Student: The target is a DUF222 domain-containing protein from Mycolicibacterium: MFDEGLPETADLASLTDAELVDAARGWARTENAACARKLSVMAEIFTRRTDLPPGDRESWWLDPEAAVVAELAAAQNITRSLASHQAHRGVALRDRLPKVAALFDAGLISEMLVRAIVWRTYLIEDPPR

The starting nanobody, numbered sequentially along its chain, is: QVQLQESGGGLVQAGGSLRLSCAVSGSLDNLIFLDWYRQAPGKQRELVASLIIGEPPLYADSVKGRFTITRDNAKNTVYLQMNSLKPEDTAVYYCHAAFLSRESANGYGEYWGQGTQVTVSS

Tutor: All the structures and binding outcomes here are computed, not measured.

Student: Does the L58R mutant bind the target less well than the starting design?

Tutor: No, it is predicted to bind far better, and becomes the working design. In CDR2, Leu58 rests against the target's Thr121 and Ile124, and arginine's long stem keeps both contacts. Its charged tip lands near the target's Arg96, a like charge, and the binder's Ile32 loses contact with target Leu113, so the contacts don't explain the gain.

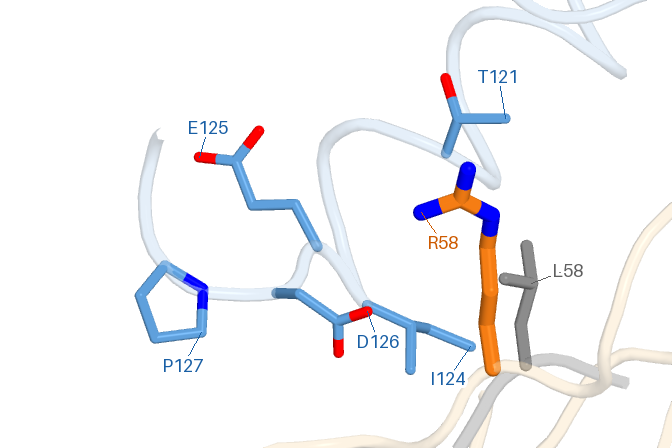
L58R near target Thr121, Ile124, Glu125 and Asp126, with the old side chain gray, the new one orange and target residues blue. Only one of the repeated predictions is pictured each time, with dashes for its possible hydrogen bonds; the text goes by what most predictions agree on, which may be fewer bonds.

Student: Is F33H favourable or unfavourable for binding?

Tutor: Very unfavourable, by prediction. Phe33 in CDR1 lies against the target's Leu113, Ile117 and Arg120. With histidine, no reliable bound arrangement emerges. A smaller, more polar ring probably suits this greasy patch poorly.

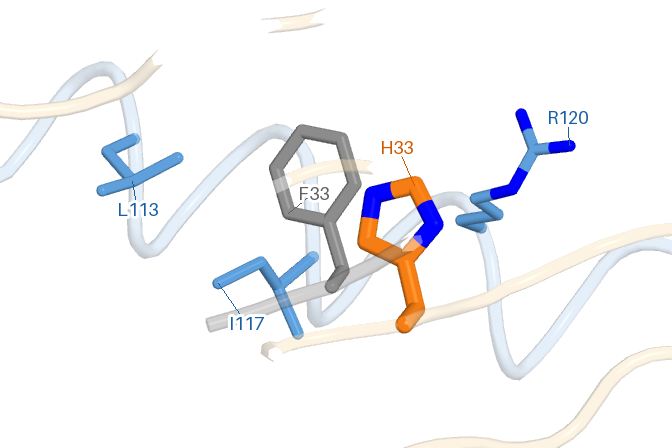
F33H with target Leu113, Ile117 and Arg120.

Student: Does I52V push affinity up or down?

Tutor: Down, in the prediction. Ile52 in CDR2 touches the target's Leu97, Ile117 and Arg120, while valine, one carbon shorter, reaches only Ile117. The binder's Tyr37 also loses its hydrogen bond to Arg120. The extra carbon seems to help fill this space.

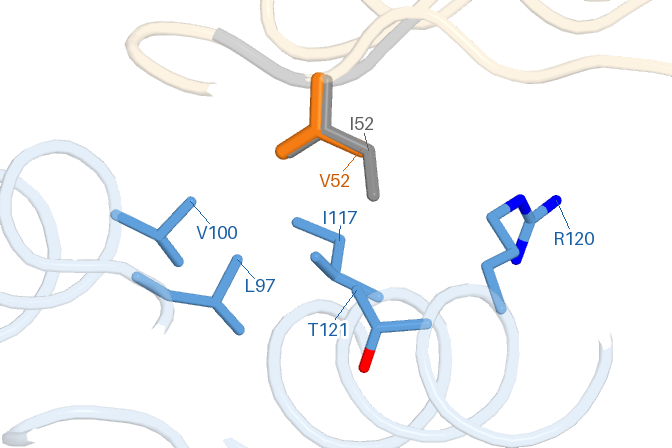
I52V with target Leu97, Ile117 and Arg120.

Student: How would you rate N106W: helps, hurts, or neutral?

Tutor: Neutral for predicted binding, so Asn106 stays. This CDR3 residue has no consistent contact with the target. Tryptophan reaches the target's Ser110, but a large ring meeting a small polar residue apparently adds little.

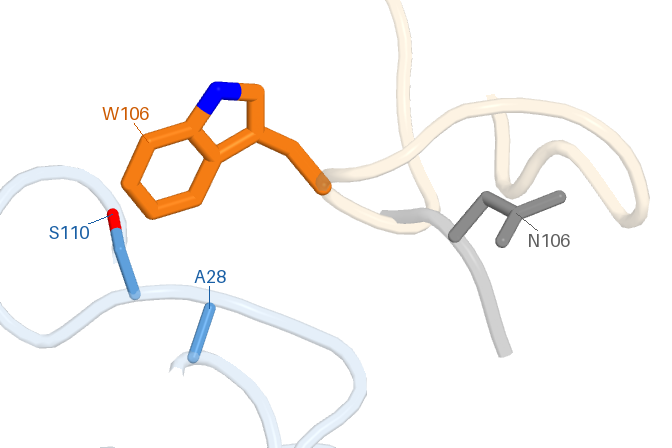
N106W near target Ala28 and Ser110, with the old binder laid onto the new pose.

Student: Does Y108W reduce how well the binder holds onto the target?

Tutor: Yes, the predicted hold is much reduced. Both rings at this CDR3 position touch the target's Leu113. With tryptophan, the binder's Ile32 regains Leu113, but its Phe33 loses target Ile117 and its Asp35 no longer nestles against target Arg120. The bulkier ring may displace these neighbouring contacts.

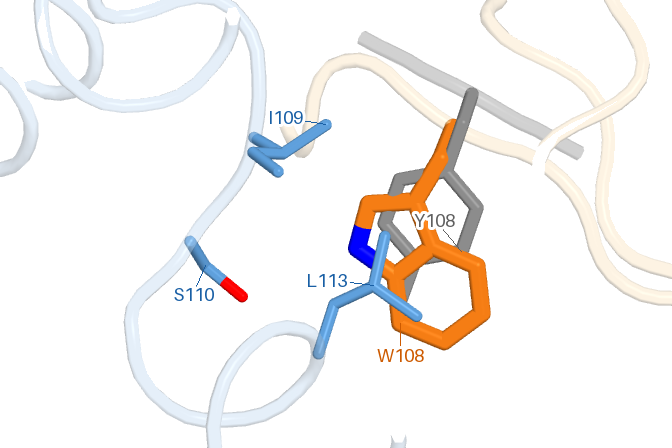
Y108W with target Ile109, Ser110 and Leu113.

Student: Does I32F bind less well than the working design?

Tutor: Yes, far less well, as modelled. Ile32 in CDR1 only grazes the target's Leu103, Ile109, Leu113 and Ile117. Phenylalanine presses onto the last two, and the binder's Arg58 gains a salt bridge to target Asp126. However, the binder's Asp35 loses its close fit against target Arg120, Tyr37 loses its hydrogen bond there, and Ile53 leaves target Lys99. Binder Asp61 also nears the similarly charged target Glu125. The ring seems to win local contact by shifting the whole interface.

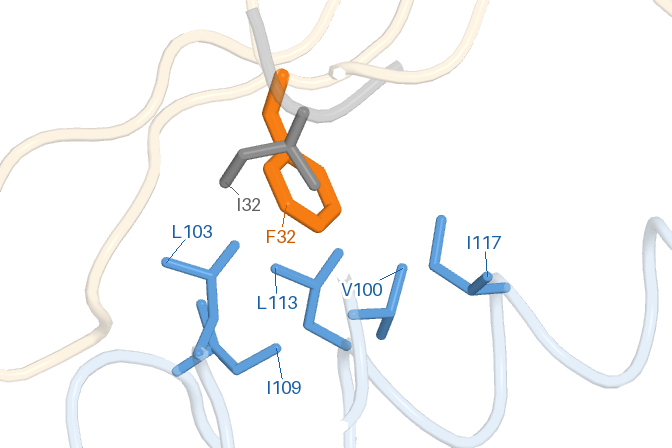
I32F with target Leu103, Ile109, Leu113 and Ile117.

Student: Is Y59Q favourable or unfavourable?

Tutor: Favourable in the prediction, and it joins L58R in the working design. Tyr59 in CDR2 merely brushes the target's Ile124. Gln59 forms a backbone-to-backbone hydrogen bond with Ile124 and also hydrogen-bonds to target Asp126. The binder's Pro57 now settles against Asp126 with a backbone hydrogen bond of its own. A slimmer, flexible polar side chain plausibly lets the two backbones draw together.

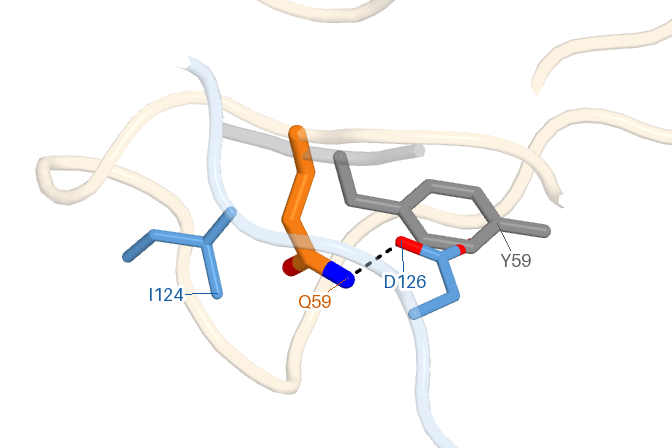
Y59Q with target Ile124 and Asp126.

Student: Which way does Y108S push affinity?

Tutor: Neither way, the prediction suggests, so Tyr108 stays. Serine keeps only faint contact with the target's Leu113, where tyrosine sits snugly. That contact appears dispensable, which fits the idea that tryptophan's problem is bulk.

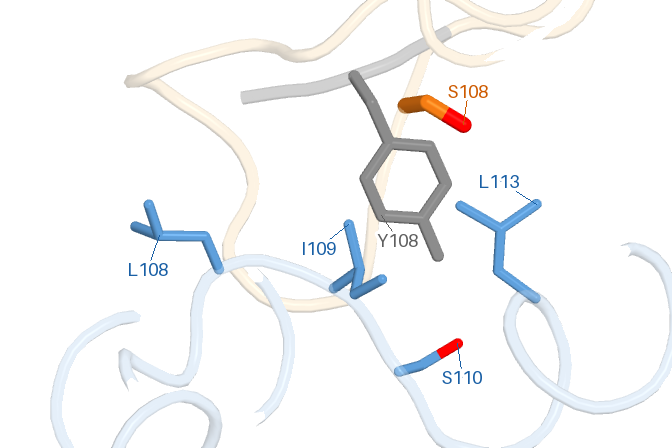
Y108S with target Leu108, Ile109, Ser110 and Leu113.

Student: Does H96W help, hurt, or make no difference?

Tutor: It is predicted to hurt badly. The binder's His96, at the base of CDR3, lightly touches the target's Arg120. The tryptophan mutant has no dependable docked structure, so the cause is uncertain, but the larger ring may crowd the space where Arg120 sits.

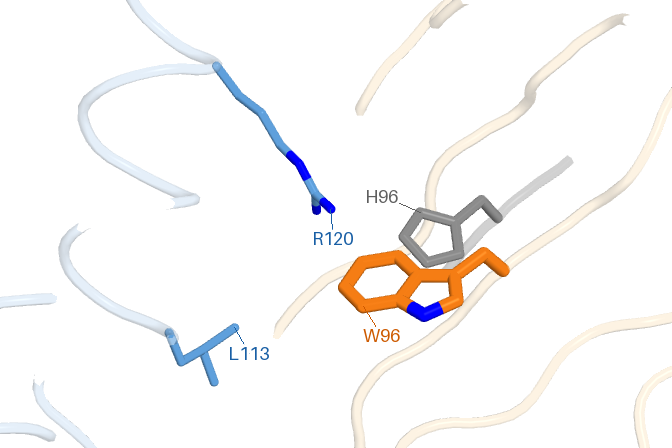
H96W with target Leu113 and Arg120.

Student: Does G54L weaken the binder's hold?

Tutor: Yes, the computed hold is far weaker. Gly54 in CDR2 just skims the target's Lys99, and leucine leaves the binding arrangement unresolved. There may be no room for a side chain, or the loop may need a backbone bend that glycine adopts most easily.

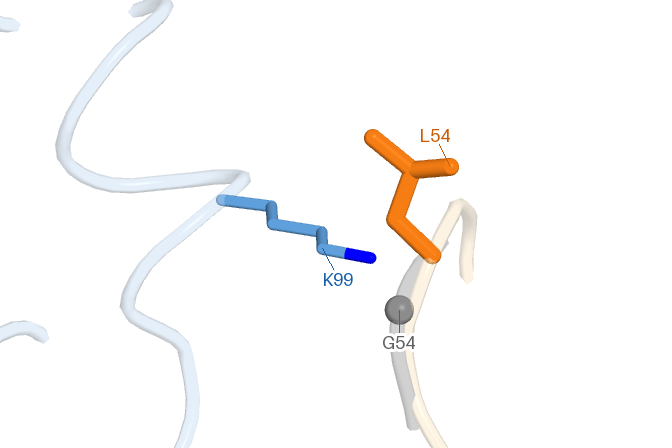
G54L with target Lys99.

Student: Does R58H bind less well than the working design?

Tutor: Yes, it is expected to bind much less well. With Gln59 beside it, Arg58 lies along the target's Thr121, Leu123, Ile124 and Glu125. It hydrogen-bonds to the backbone of Thr121 and Leu123 and forms a salt bridge with Glu125. Histidine yields no trustworthy complex. Being shorter and mostly uncharged, it probably cannot supply that mix of reach, hydrogen bonding and charge.

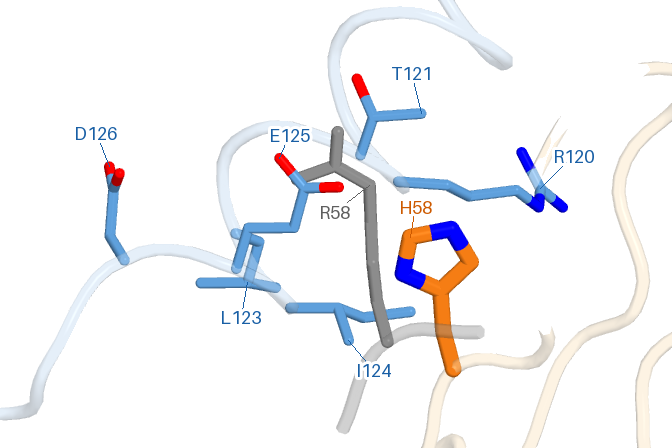
R58H with target Thr121, Leu123, Ile124 and Glu125.

Student: Would you call Y108L favourable or unfavourable?

Tutor: Neither; it looks neutral in the prediction, and the working design is unchanged. Leucine contacts the target's Leu113 as tyrosine does. Together with the serine mutant, this suggests the position needs no aromatic ring and accepts smaller side chains.

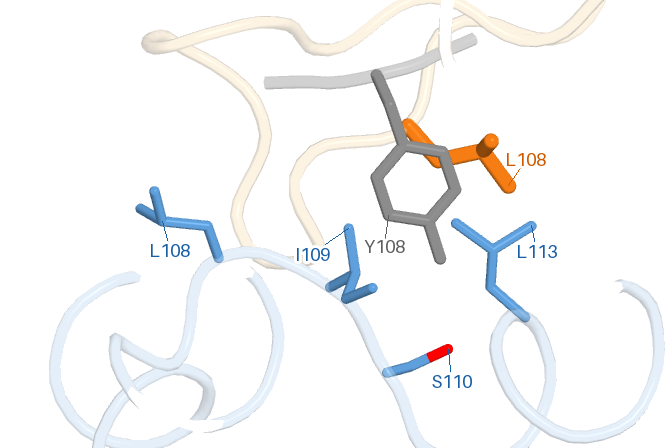
Y108L with target Leu108, Ile109, Ser110 and Leu113.

Student: Does F33Y move affinity up or down?

Tutor: Predicted affinity stays about level, so Phe33 remains. Tyrosine covers the same target residues, Leu113, Ile117 and Arg120. Unlike histidine, it preserves the six-carbon ring, and its added hydroxyl seems to be accommodated without benefit.

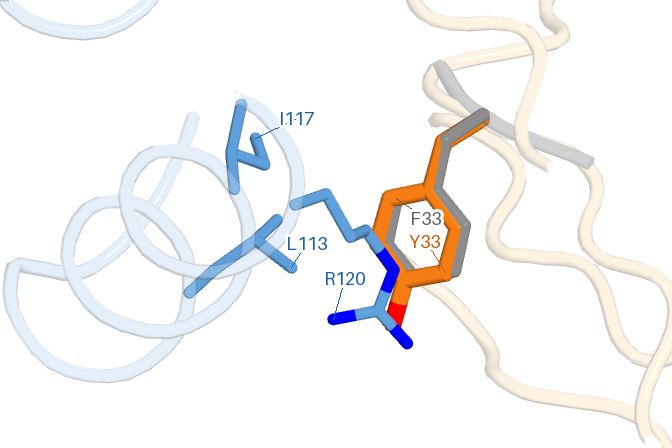
F33Y with target Leu113, Ile117 and Arg120.

Student: What is your rating of F33D: helpful, harmful, or neutral?

Tutor: Very harmful to predicted binding. Aspartate might in principle pair with the target's Arg120, but no convincing bound structure appears. It removes the ring that covers target Leu113 and Ile117 and would put a charge beside them. As with histidine, the loss of a broad nonpolar face is the likely cause.

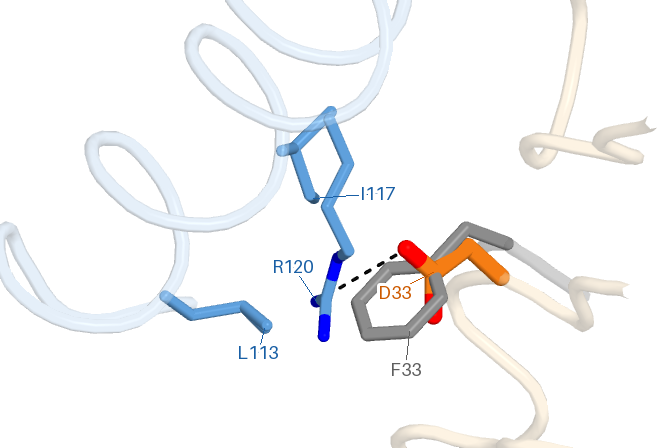
F33D with target Leu113, Ile117 and Arg120.

Student: Does I52L loosen the hold on the target?

Tutor: Yes, the modelled hold is much looser. Ile52 now touches the target's Ile117 and Arg120; leucine keeps Ile117 but trades Arg120 for target Val100. The binder's Tyr37 loses its hydrogen bond to Arg120, its Pro56 leaves target Glu125, and its Leu47 moves from target Trp119 to Ile124. A new contact between binder Leu100 and target Leu103 evidently doesn't compensate. Leucine is the same size as isoleucine but branches differently, so alongside the valine result, this suggests that both length and shape matter.

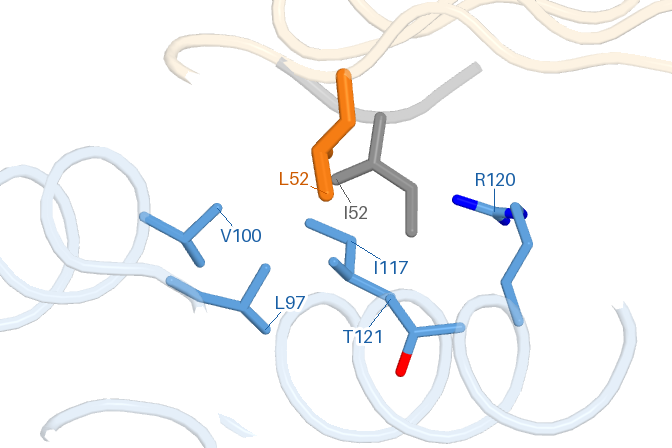
I52L with target Val100, Ile117 and Arg120.

Student: Does A105P bind less well than the working design?

Tutor: No, about as well by prediction, and Ala105 is kept. This CDR3 alanine sits against the target's Arg25 and Arg29, whereas proline only brushes Arg25. The binder's Arg58 also loses its hydrogen bonds to the backbone of target Thr121 and Leu123. The contacts don't explain why this costs so little, but it cautions against treating those bonds as essential.

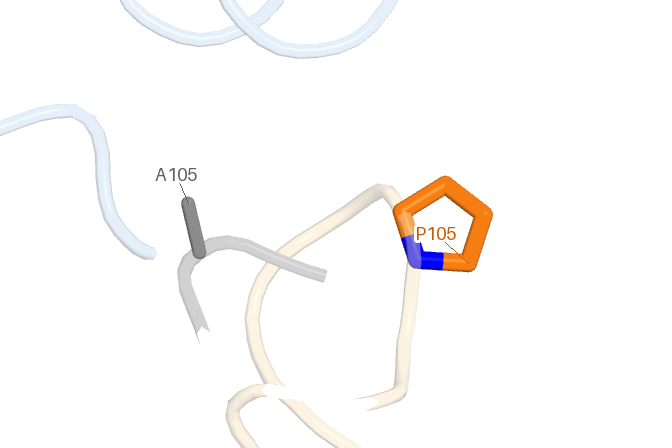
A105P, with the old binder laid onto the new pose and no target residue close enough to be drawn.

Student: Which design comes out best overall?

Tutor: The one carrying L58R+Y59Q. It is predicted to bind far better than the starting nanobody, though its modelled interface is only moderately certain. Its sequence is: QVQLQESGGGLVQAGGSLRLSCAVSGSLDNLIFLDWYRQAPGKQRELVASLIIGEPPRQADSVKGRFTITRDNAKNTVYLQMNSLKPEDTAVYYCHAAFLSRESANGYGEYWGQGTQVTVSS

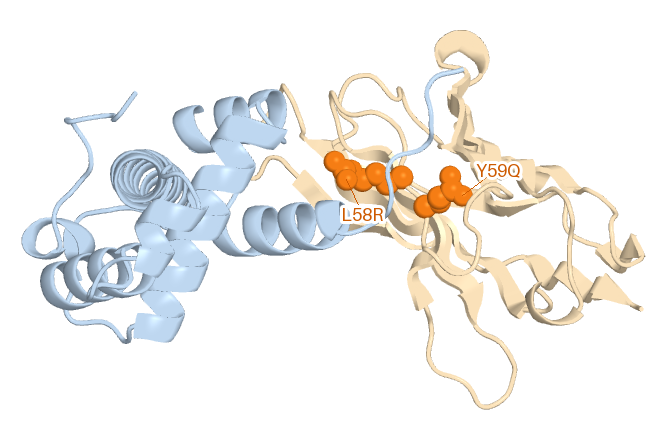
The whole final complex, with the target pale blue, the binder pale orange and the side chains that differ from the start as orange spheres.

Student: So what does this target want from a binder?

Tutor: The predictions favor a close fit to two regions. One is the helical face bearing the target's Leu113, Ile117 and Arg120. There they favor phenylalanine or tyrosine at binder position 33 and isoleucine at 52. The binder's framework residues Asp35 and Tyr37 meet Arg120 with a salt bridge and a hydrogen bond. Neither is swapped directly, but several weaker mutants disturb their contacts.

The other is the target stretch from Thr121 to Asp126, mostly loop. It favors long, positively charged arginine at binder position 58 and slim, polar glutamine at 59, with the CDR2 backbone hydrogen-bonding alongside.

The predictions argue against histidine or aspartate at binder position 33, valine or leucine at 52, and histidine at 58. They also disfavor added bulk at 32, 54, 96 and 108, even where the existing residue hardly touches the target. Proline at 105, tryptophan at 106, and serine or leucine at 108 are tolerated but bring no predicted gain.